Redesigning a minibinder against RpfG

The starting design is a helical minibinder of 94 residues, set against the cyclic di-GMP phosphodiesterase response regulator RpfG from Bacillota. Every structure here is a prediction, and every effect on binding is computed from the modelled interface, not measured.

The target sequence, which may be one domain of the protein: MGHSTDINENEHLQYIFNDYKSGIEHGILVANLTYELAKRLKLDERECYELKIAGMMHDIGKLKLSEYLYGRNSGELSVEEMKYMRMHSKISFDVLKNYDYSDNIMKVVLYHHECFDGSGYPDNLKGTDIPLGARILKVTDEFAALISDRPYRKAFDIDTAVNILIEEIKNLDMRVFIEFQRMIHEEETFEIIRNSKIDLDSLSLEDILSFAD

The starting binder: MTKKEAIKKLQKIYKESDEESSFAILMIGFSIVFVSVAKNVFLSILKAYVIRNLKKALKGLKFTEEQEEVIKEAIRLIAEGFDELEKKEEEEKK

A model of the two together, with the target as the first chain:
């Protein structure tokens, strides 16, 4: 009996393929916002380029975690599963080190969930001990996630997303966040967001089944 | 060409690309690395989806002959990567 819950099996298929689509869409948006914020913070062109790459690649380890989670219980996450979710930056680091990305890119990917007040992960770095690129990426990554549709939540508008970031301001580098606030309300940035929306094929159940024989 | 070499060459092409082309190049680089972490029972369908979207992103873009060869080889590495993963998955079931 391999056919007992076709609805749940089809839903699982949808989640697997959405991971690639969302990885590309989120990565491009984060890459472009991170590059622009780095420029405004006066980082040199080499570092701005490196941060754009870090933005594109930072979540690759989440794709590995997504496979792990969908291959287990459909209900509550275990303590071990929650620990894996918090390790996605380390998993991204481990994947990327096989490809000779620069030390700066690697550090930024590893530390982009460190919080300015020292409450982040994986190493609880605090303040300026956190690489500047990681402090930049944290702001742009969190903002990009808030203005993007998620499986269980619609995108917030820009003003709402900014207010949510303000509620957690102790986690952010204030200098970086102030420049981000200036940046995000400019017309050029609205163009960046608009142009970062890549038109990938949707992953509806019908589309997934049309690839099967 | 190895996946490491492809990533380096794609980064060079990215620096030489306009905005629309740079999106396609970033997608190709992401997909090379994505194959290394992909693991599910629908690898052949996932392969088709990935390749189709990369070709869609490349449609209408202009590259030099040298750049086109790198892109062609990068897409080949992605397709072969999925084939290798599918072979491993079948062996693990045995």
């Amino acid at each position: 009996m391999g056919h007992s819950t076709d609805i749940n099996e089809n839903e699982h298929l949808q989640y697997i393929f959405n991971d690639y689509k969302s990885g590309i869409e989120h990565g491009i948006l984060v890459a472009n916002l991170t590059y622009e914020l780095a420029k405004r913070l006066k980082l040199d062109e080499r570092e701005c380029y490196e941060l754009k790459i870090a933005g594109m690649m930072h979540d690759i380890g989440k794709l590995k975690l997504s496979e792990y989670l969908y291959g287990r219980n459909s209900g509550e996450l275990s303590v071990e599963e929650m620990k894996y979710m918090r390790m996605h930056s380390k998993i991204s680091f481990d994947v990327l080190k096989n490809y000779d990305y620069s030390d700066n890119i690697m550090k930024v990917v590893l530390y982009h969930h460190e919080c300015f007040d020292g409450s982040g992960y994986p190493d609880n770095l605090k303040g300026t001990d956190i690489p500047l690129g990681a402090r930049i990426l944290k702001v742009t990554d969190e903002f990009a996630a808030l203005i993007s549709d998620r499986p269980y939540r619609k995108a917030f508008d820009i003003d709402t997303a900014v207010n949510i970031l303000i509620e957690e301001i102790k986690n952010l580098d204030m200098r970086v966040f102030i420049e981000f606030q200036r940046m995000i309300h400019e017309e050029e940035t609205f163009e960046i967001i608009r142009n970062s929306k890549i038109d990938l094929d949707s992953l509806s159940l019908e589309d997934i089944l049309s690839f099967a024989d | 060409m190895t996946k490491k070499e492809a990533i380096k060459k794609l980064q060079k092409i990215y620096k030489e690309s306009d905005e629309e082309s740079s999106f396609a190049i970033l997608m190709i680089g992401f997909s090379i690395v994505f194959v290394s972490v992909a693991k599910n029972v629908f690898l052949s369908i996932l392969k088709a989806y990935v390749i189709r979207n990369l070709k869609k992103a490349l449609k209408g873009l202009k590259f030099t002959e040298e750049q086109e060869e790198v892109i062609k080889e990068a897409i080949r590495l992605i397709a072969e990567g999925f084939d290798e993963l599918e072979k491993k998955e079948e062996e693990e079931k045995k």

The binder's first helix lies against target Y49 and the loop from Y99 to Y101. Its second helix lays F23, M27, F30, V33, F34 and V37 along a largely nonpolar target surface that includes Y20, I24, I28, M57, I60 and L63. A loop then passes target L13, and the third helix runs by target F17, D201 and F211. Each step makes replacements in the template, meaning the best design so far, and replacement positions always refer to the binder.

Step 1 replaces L with Q at position 26, and the predicted effect is neutral. This second-helix leucine rests against target M56, as does the glutamine. A few contacts disappear elsewhere, including the salt bridge from binder K4 to target D100. The site seems to tolerate a polar side chain, but the template keeps L26.

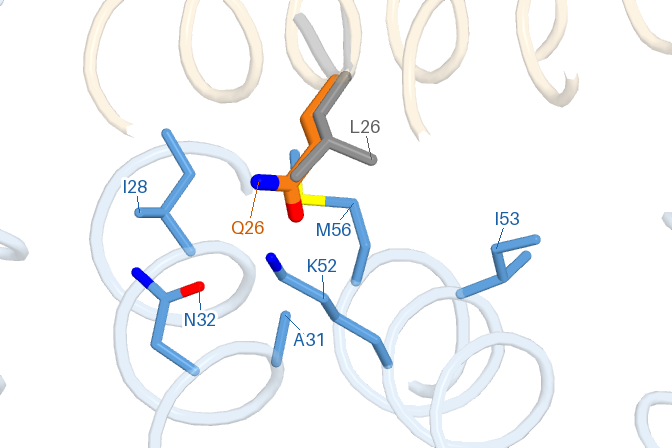
L to Q at position 26 near target K52, I53 and M56, with the old side chain in gray, the new one in orange and target residues in blue. Each close-up shows one of several predicted models, with close polar atoms joined by dashes; the description keeps to bonds found in a majority of the models.

Step 2, M to H at position 27, is strongly disfavored by the calculation. The methionine reaches from the second helix to target I24 and I28. The variant cannot be placed reliably on the target, so its contacts are unknown. A rigid, polar ring is probably a poor substitute for a flexible, nonpolar chain beside these isoleucines.

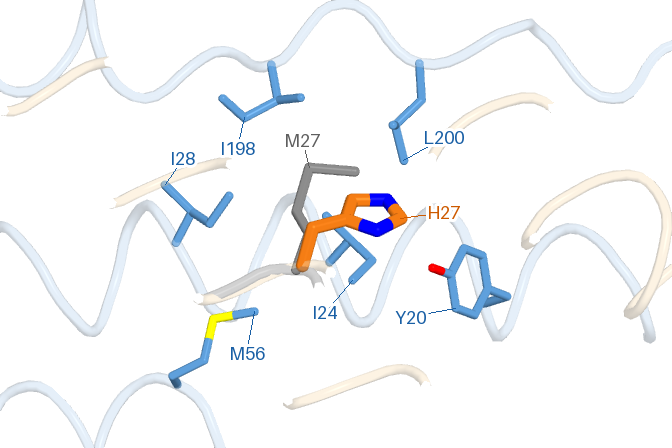
M to H at position 27, with the variant laid onto the template's pose near target I24, I28 and L200.

Step 3 changes Y to M at position 49, and predicted binding stays about the same. In the third helix, this tyrosine touches target F17, Y20, D201, L203 and F211 and hydrogen-bonds to the D201 backbone. Methionine still meets F17, D201 and L203 but gives up the rest, including the hydrogen bond. Among other shifts, binder R52 gains a salt bridge with target D207, which may offset the loss. The tyrosine stays.

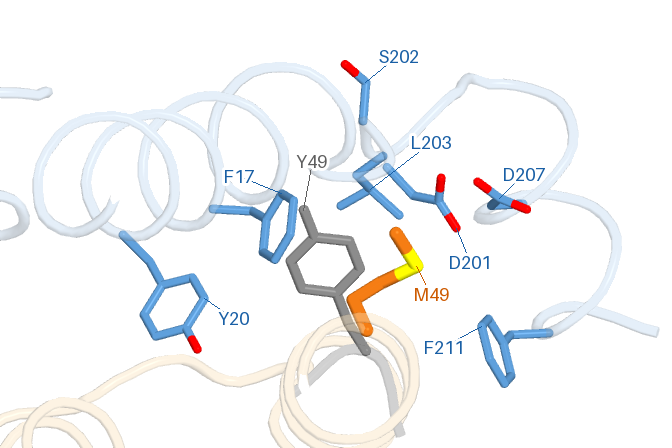
Y to M at binder position 49, among target F17, Y20, D201, L203 and F211.

Step 4, K to L at position 15, is neither favored nor disfavored. Both side chains lean from the first helix onto target Y49. Lysine has a long hydrocarbon stem beneath its charge, and leucine can plausibly offer the ring a similar surface. The template is unchanged.

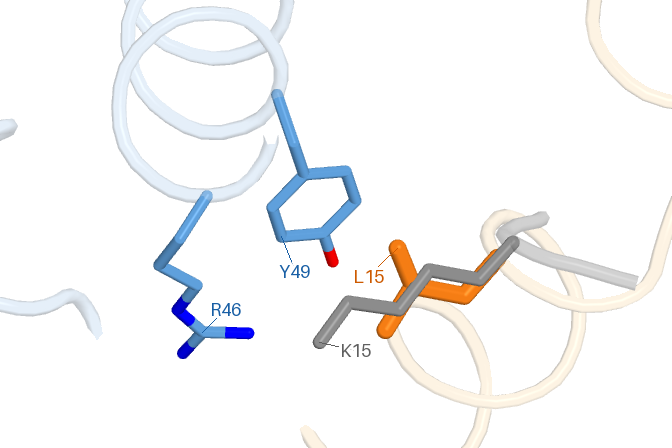
K to L at position 15, beside target R46 and Y49.

Step 5 combines G to L at position 29 with F to V at position 42, and the predicted effect is negative. In the second helix, the glycine only grazes target M57, and leucine does little more against M57 and Y101. In the loop, valine keeps the phenylalanine's contact with target L13. Farther off, binder Y49 and R52 both lose target F211. Either replacement could be responsible, and neither is kept.

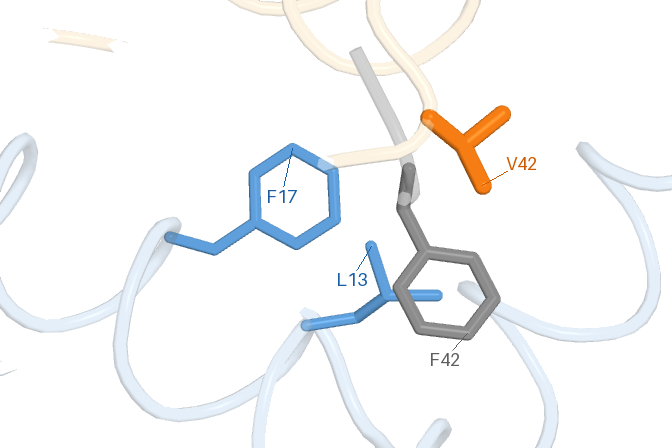
F to V at position 42, near target L13 and F17.

With V to M at position 50, step 6 is expected to give a weaker binder. Both residues sit against target Y20 from the third helix, while contact with target F211 passes from binder I45 to A48. The longer chain finds no new partner, so compact valine may simply fit this space better.

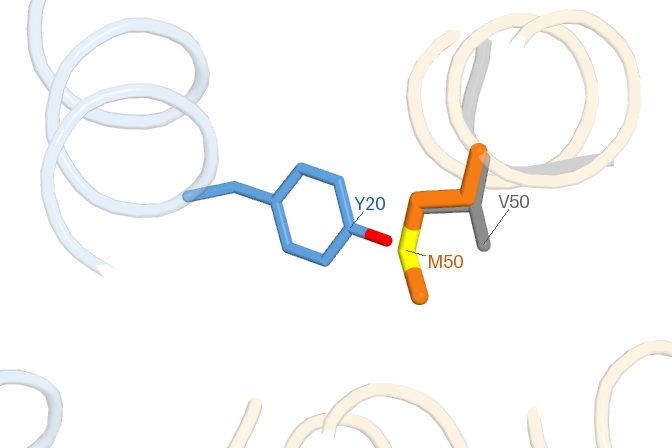
V to M at position 50, next to target Y20.

Step 7 makes the replacement V to Y at position 37, which the calculation disfavors. At the end of the second helix, valine meets target L63, K64 and V95, and tyrosine meets the same residues. The contacts do not explain the result, though a large ring may be awkward in a site that a small branched side chain already fills.

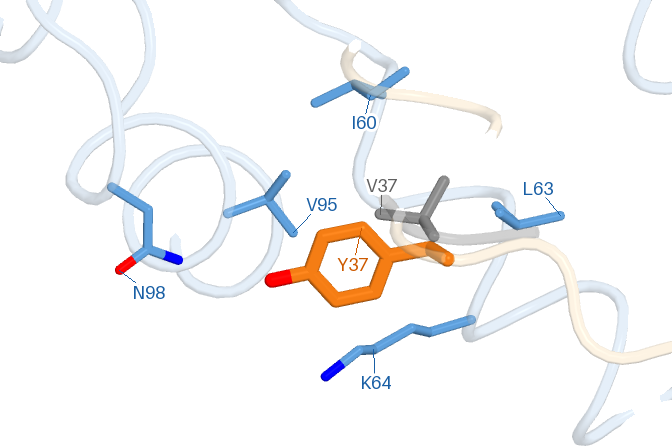
V to Y at position 37, among target I60, L63, K64 and V95.

In step 8, K to Y at position 3 makes no appreciable difference to the prediction. Either residue lies against target Y99 from the start of the first helix. Around target D100, the salt bridge from binder K4 gives way to contacts from K8 and Q11. The exchange appears to be even, and K3 remains.

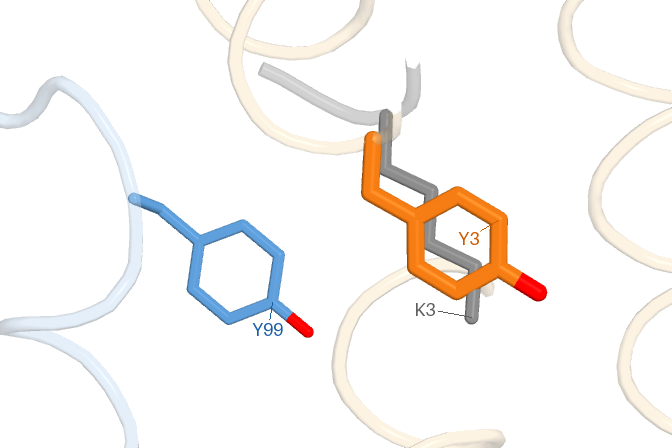
K to Y at position 3, beside target Y99.

Step 9, K to G at position 15, has a negative predicted effect. Glycine loses the contact with target Y49, although binder Q11 gains a hydrogen bond to the backbone of target D100. Since leucine is tolerated here, the position probably needs a side chain to cover the ring more than it needs a charge. Glycine's flexibility may also destabilize the helix.

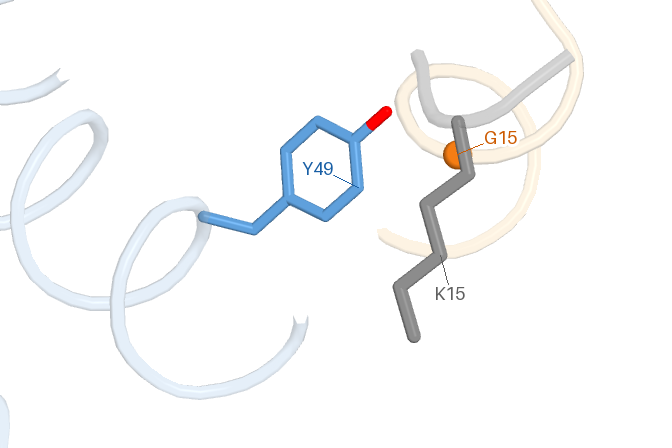
K to G at position 15, beside target Y49.

Step 10 pairs F to M at position 42 with L to F at position 54, and the variant is expected to be a weaker binder. Methionine keeps target L13 and adds E9, while position 54, in the third helix, only brushes target Y20 with either residue. Binder N53 and K56 lose their hydrogen bonds to the target backbone at D201 and D199, respectively. Those losses may matter, but they cannot be assigned to one replacement.

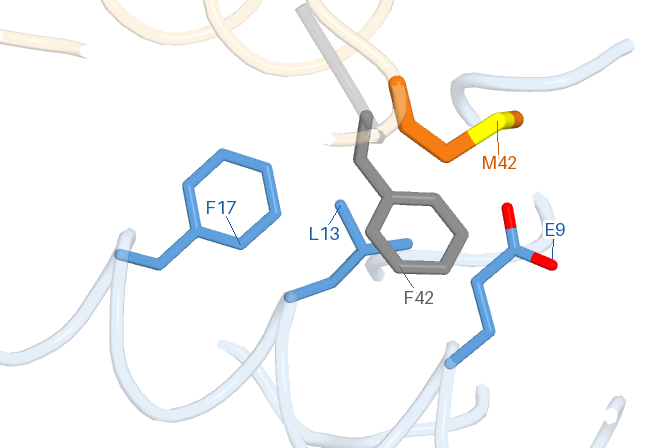
F to M at position 42, near target E9, L13 and F17.

For step 11, K to R at position 56, the calculation shows no preference. This third-helix lysine forms salt bridges with target D199 and D201 and a hydrogen bond to the D199 backbone. Arginine engages only D201. A positive charge near this acidic loop may be sufficient, whatever its exact arrangement. The template retains lysine.

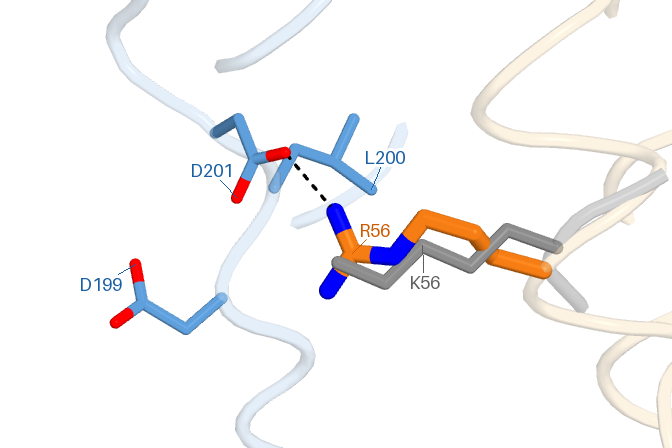
K to R at position 56, alongside target D199, L200 and D201.

Step 12 brings together F to L at position 30 and R to Y at position 52, with a large negative predicted effect. In the template, F30 nestles among target Y20, G23, I24, M56, M57, I60 and L63, while R52 pairs with target D201 and lies against F211. The variant has no trustworthy modelled placement. Leucine may underfill the pocket and tyrosine cannot form the salt bridge, but this step does not separate the two costs.

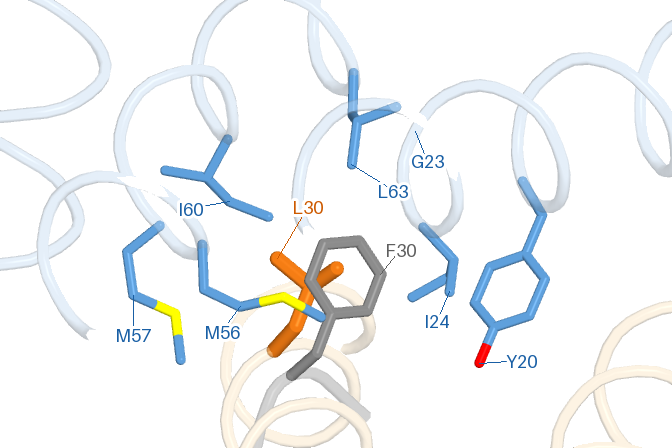
F to L at position 30, with target Y20, I24, M56, M57, I60 and L63.

Step 13 joins F to K at position 42 with I to L at position 45, and the calculation strongly favors the pair. Lysine maintains the loop's contact with target L13. Leucine, early in the third helix, meets target F17 and F211 as isoleucine does, without a clear contact to A212. Such similar contacts do not account for so large a gain. Lysine may suit a partly exposed loop, and leucine generally forms helices more readily than isoleucine, but neither can be credited alone. Both enter the template.

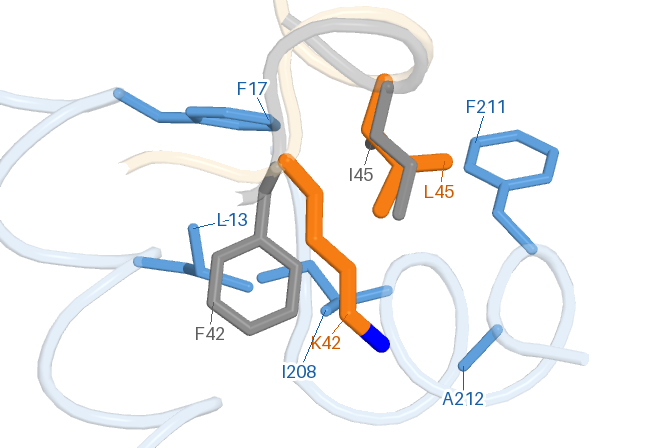
F to K at position 42 and I to L at position 45, near target L13, F17 and F211.

Step 14, Y to L at position 14, is expected to make a stronger binder. The first-helix tyrosine touches target Y49 and K52, and leucine holds both while also reaching I53. Binder L26 picks up target K52, although binder N53 and K56 lose some contact with target D201 and D199. The branched aliphatic chain probably fits this patch more closely than the ring does. L14 is carried forward.

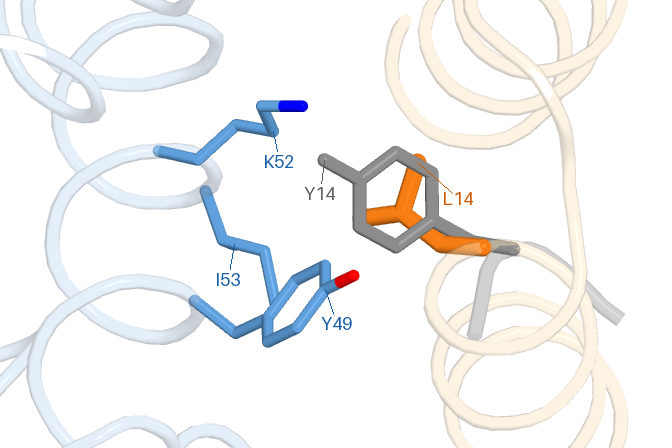
Y to L at position 14, against target Y49, K52 and I53.

Step 15 changes L to Q at position 46, and the predicted effect is positive. This third-helix leucine touches target I16 and F17, whereas glutamine keeps only I16. Among several changes elsewhere, binder K39 gains contact with target I16 and a hydrogen bond to the K64 backbone, and binder M27 settles against target I28. The benefit may therefore be indirect, arising from how the neighboring loop sits. Q46 joins the template.

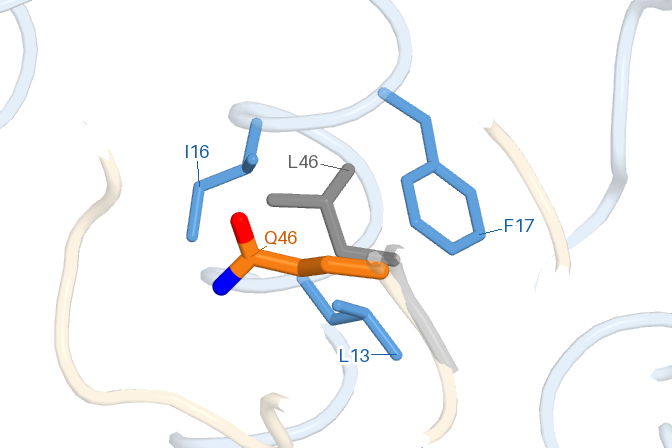
L to Q at position 46, near target L13, I16 and F17.

Step 16, K to E at position 39, leaves predicted binding essentially level. The loop lysine touches target I16 and E67 and hydrogen-bonds to the backbone of L63 and K64. Glutamate keeps I16 and forms a hydrogen bond with target H12 instead. The loop seems to absorb the charge reversal by changing partners, and K39 stays.

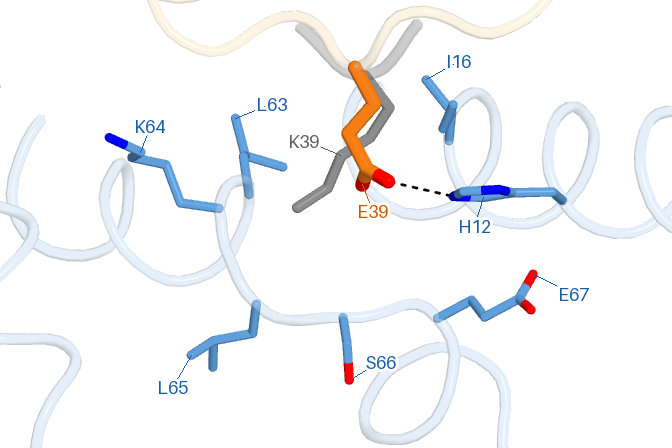
K to E at position 39, with target H12, I16, L63, K64 and E67.

The best design overall is the one from step 15. It carries Y to L at position 14, F to K at position 42, I to L at position 45 and L to Q at position 46. Its interface is modelled with confidence, and it is expected to be a much stronger binder than the starting design.

Its sequence: MTKKEAIKKLQKILKESDEESSFAILMIGFSIVFVSVAKNVKLSLQKAYVIRNLKKALKGLKFTEEQEEVIKEAIRLIAEGFDELEKKEEEEKK

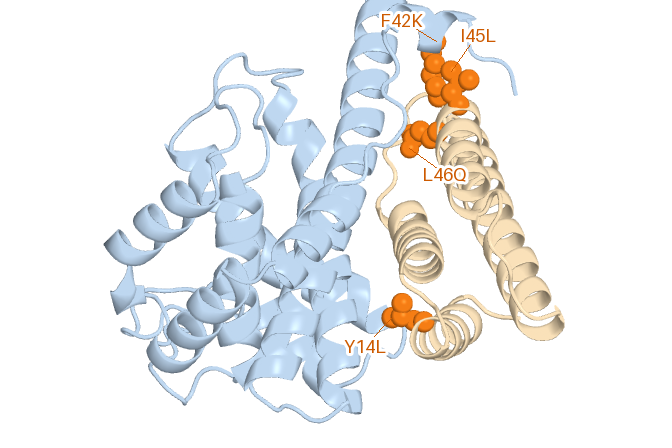
The whole final complex, with the target in pale blue, the binder in pale orange and the side chains that differ from the start as orange spheres.

Against this target, the predictions favor a nonpolar face on the binder's second helix, with F30 in the pocket lined by target I24, M56, M57 and I60, and M27 against target I24 and I28. Histidine at 27 is very costly, as is replacing F30 and R52 together with leucine and tyrosine. Compact valines are preferred at 37 and 50 over the larger residues tried there. On the first helix, the calculation favors leucine at 14 and a side chain at 15, lysine or leucine but not glycine, to cover target Y49.

Around that core, the favored design is more polar. Binder R52, N53 and K56 meet target D201 through salt bridges and a backbone hydrogen bond, and arginine also serves at 56. Near target L13 and I16, the predictions favor lysine at 42 together with leucine at 45, and glutamine at 46, so a nonpolar neighbor does not always call for a nonpolar residue. Binder positions 3, 26, 39 and 49 accept the alternatives tried with little predicted change.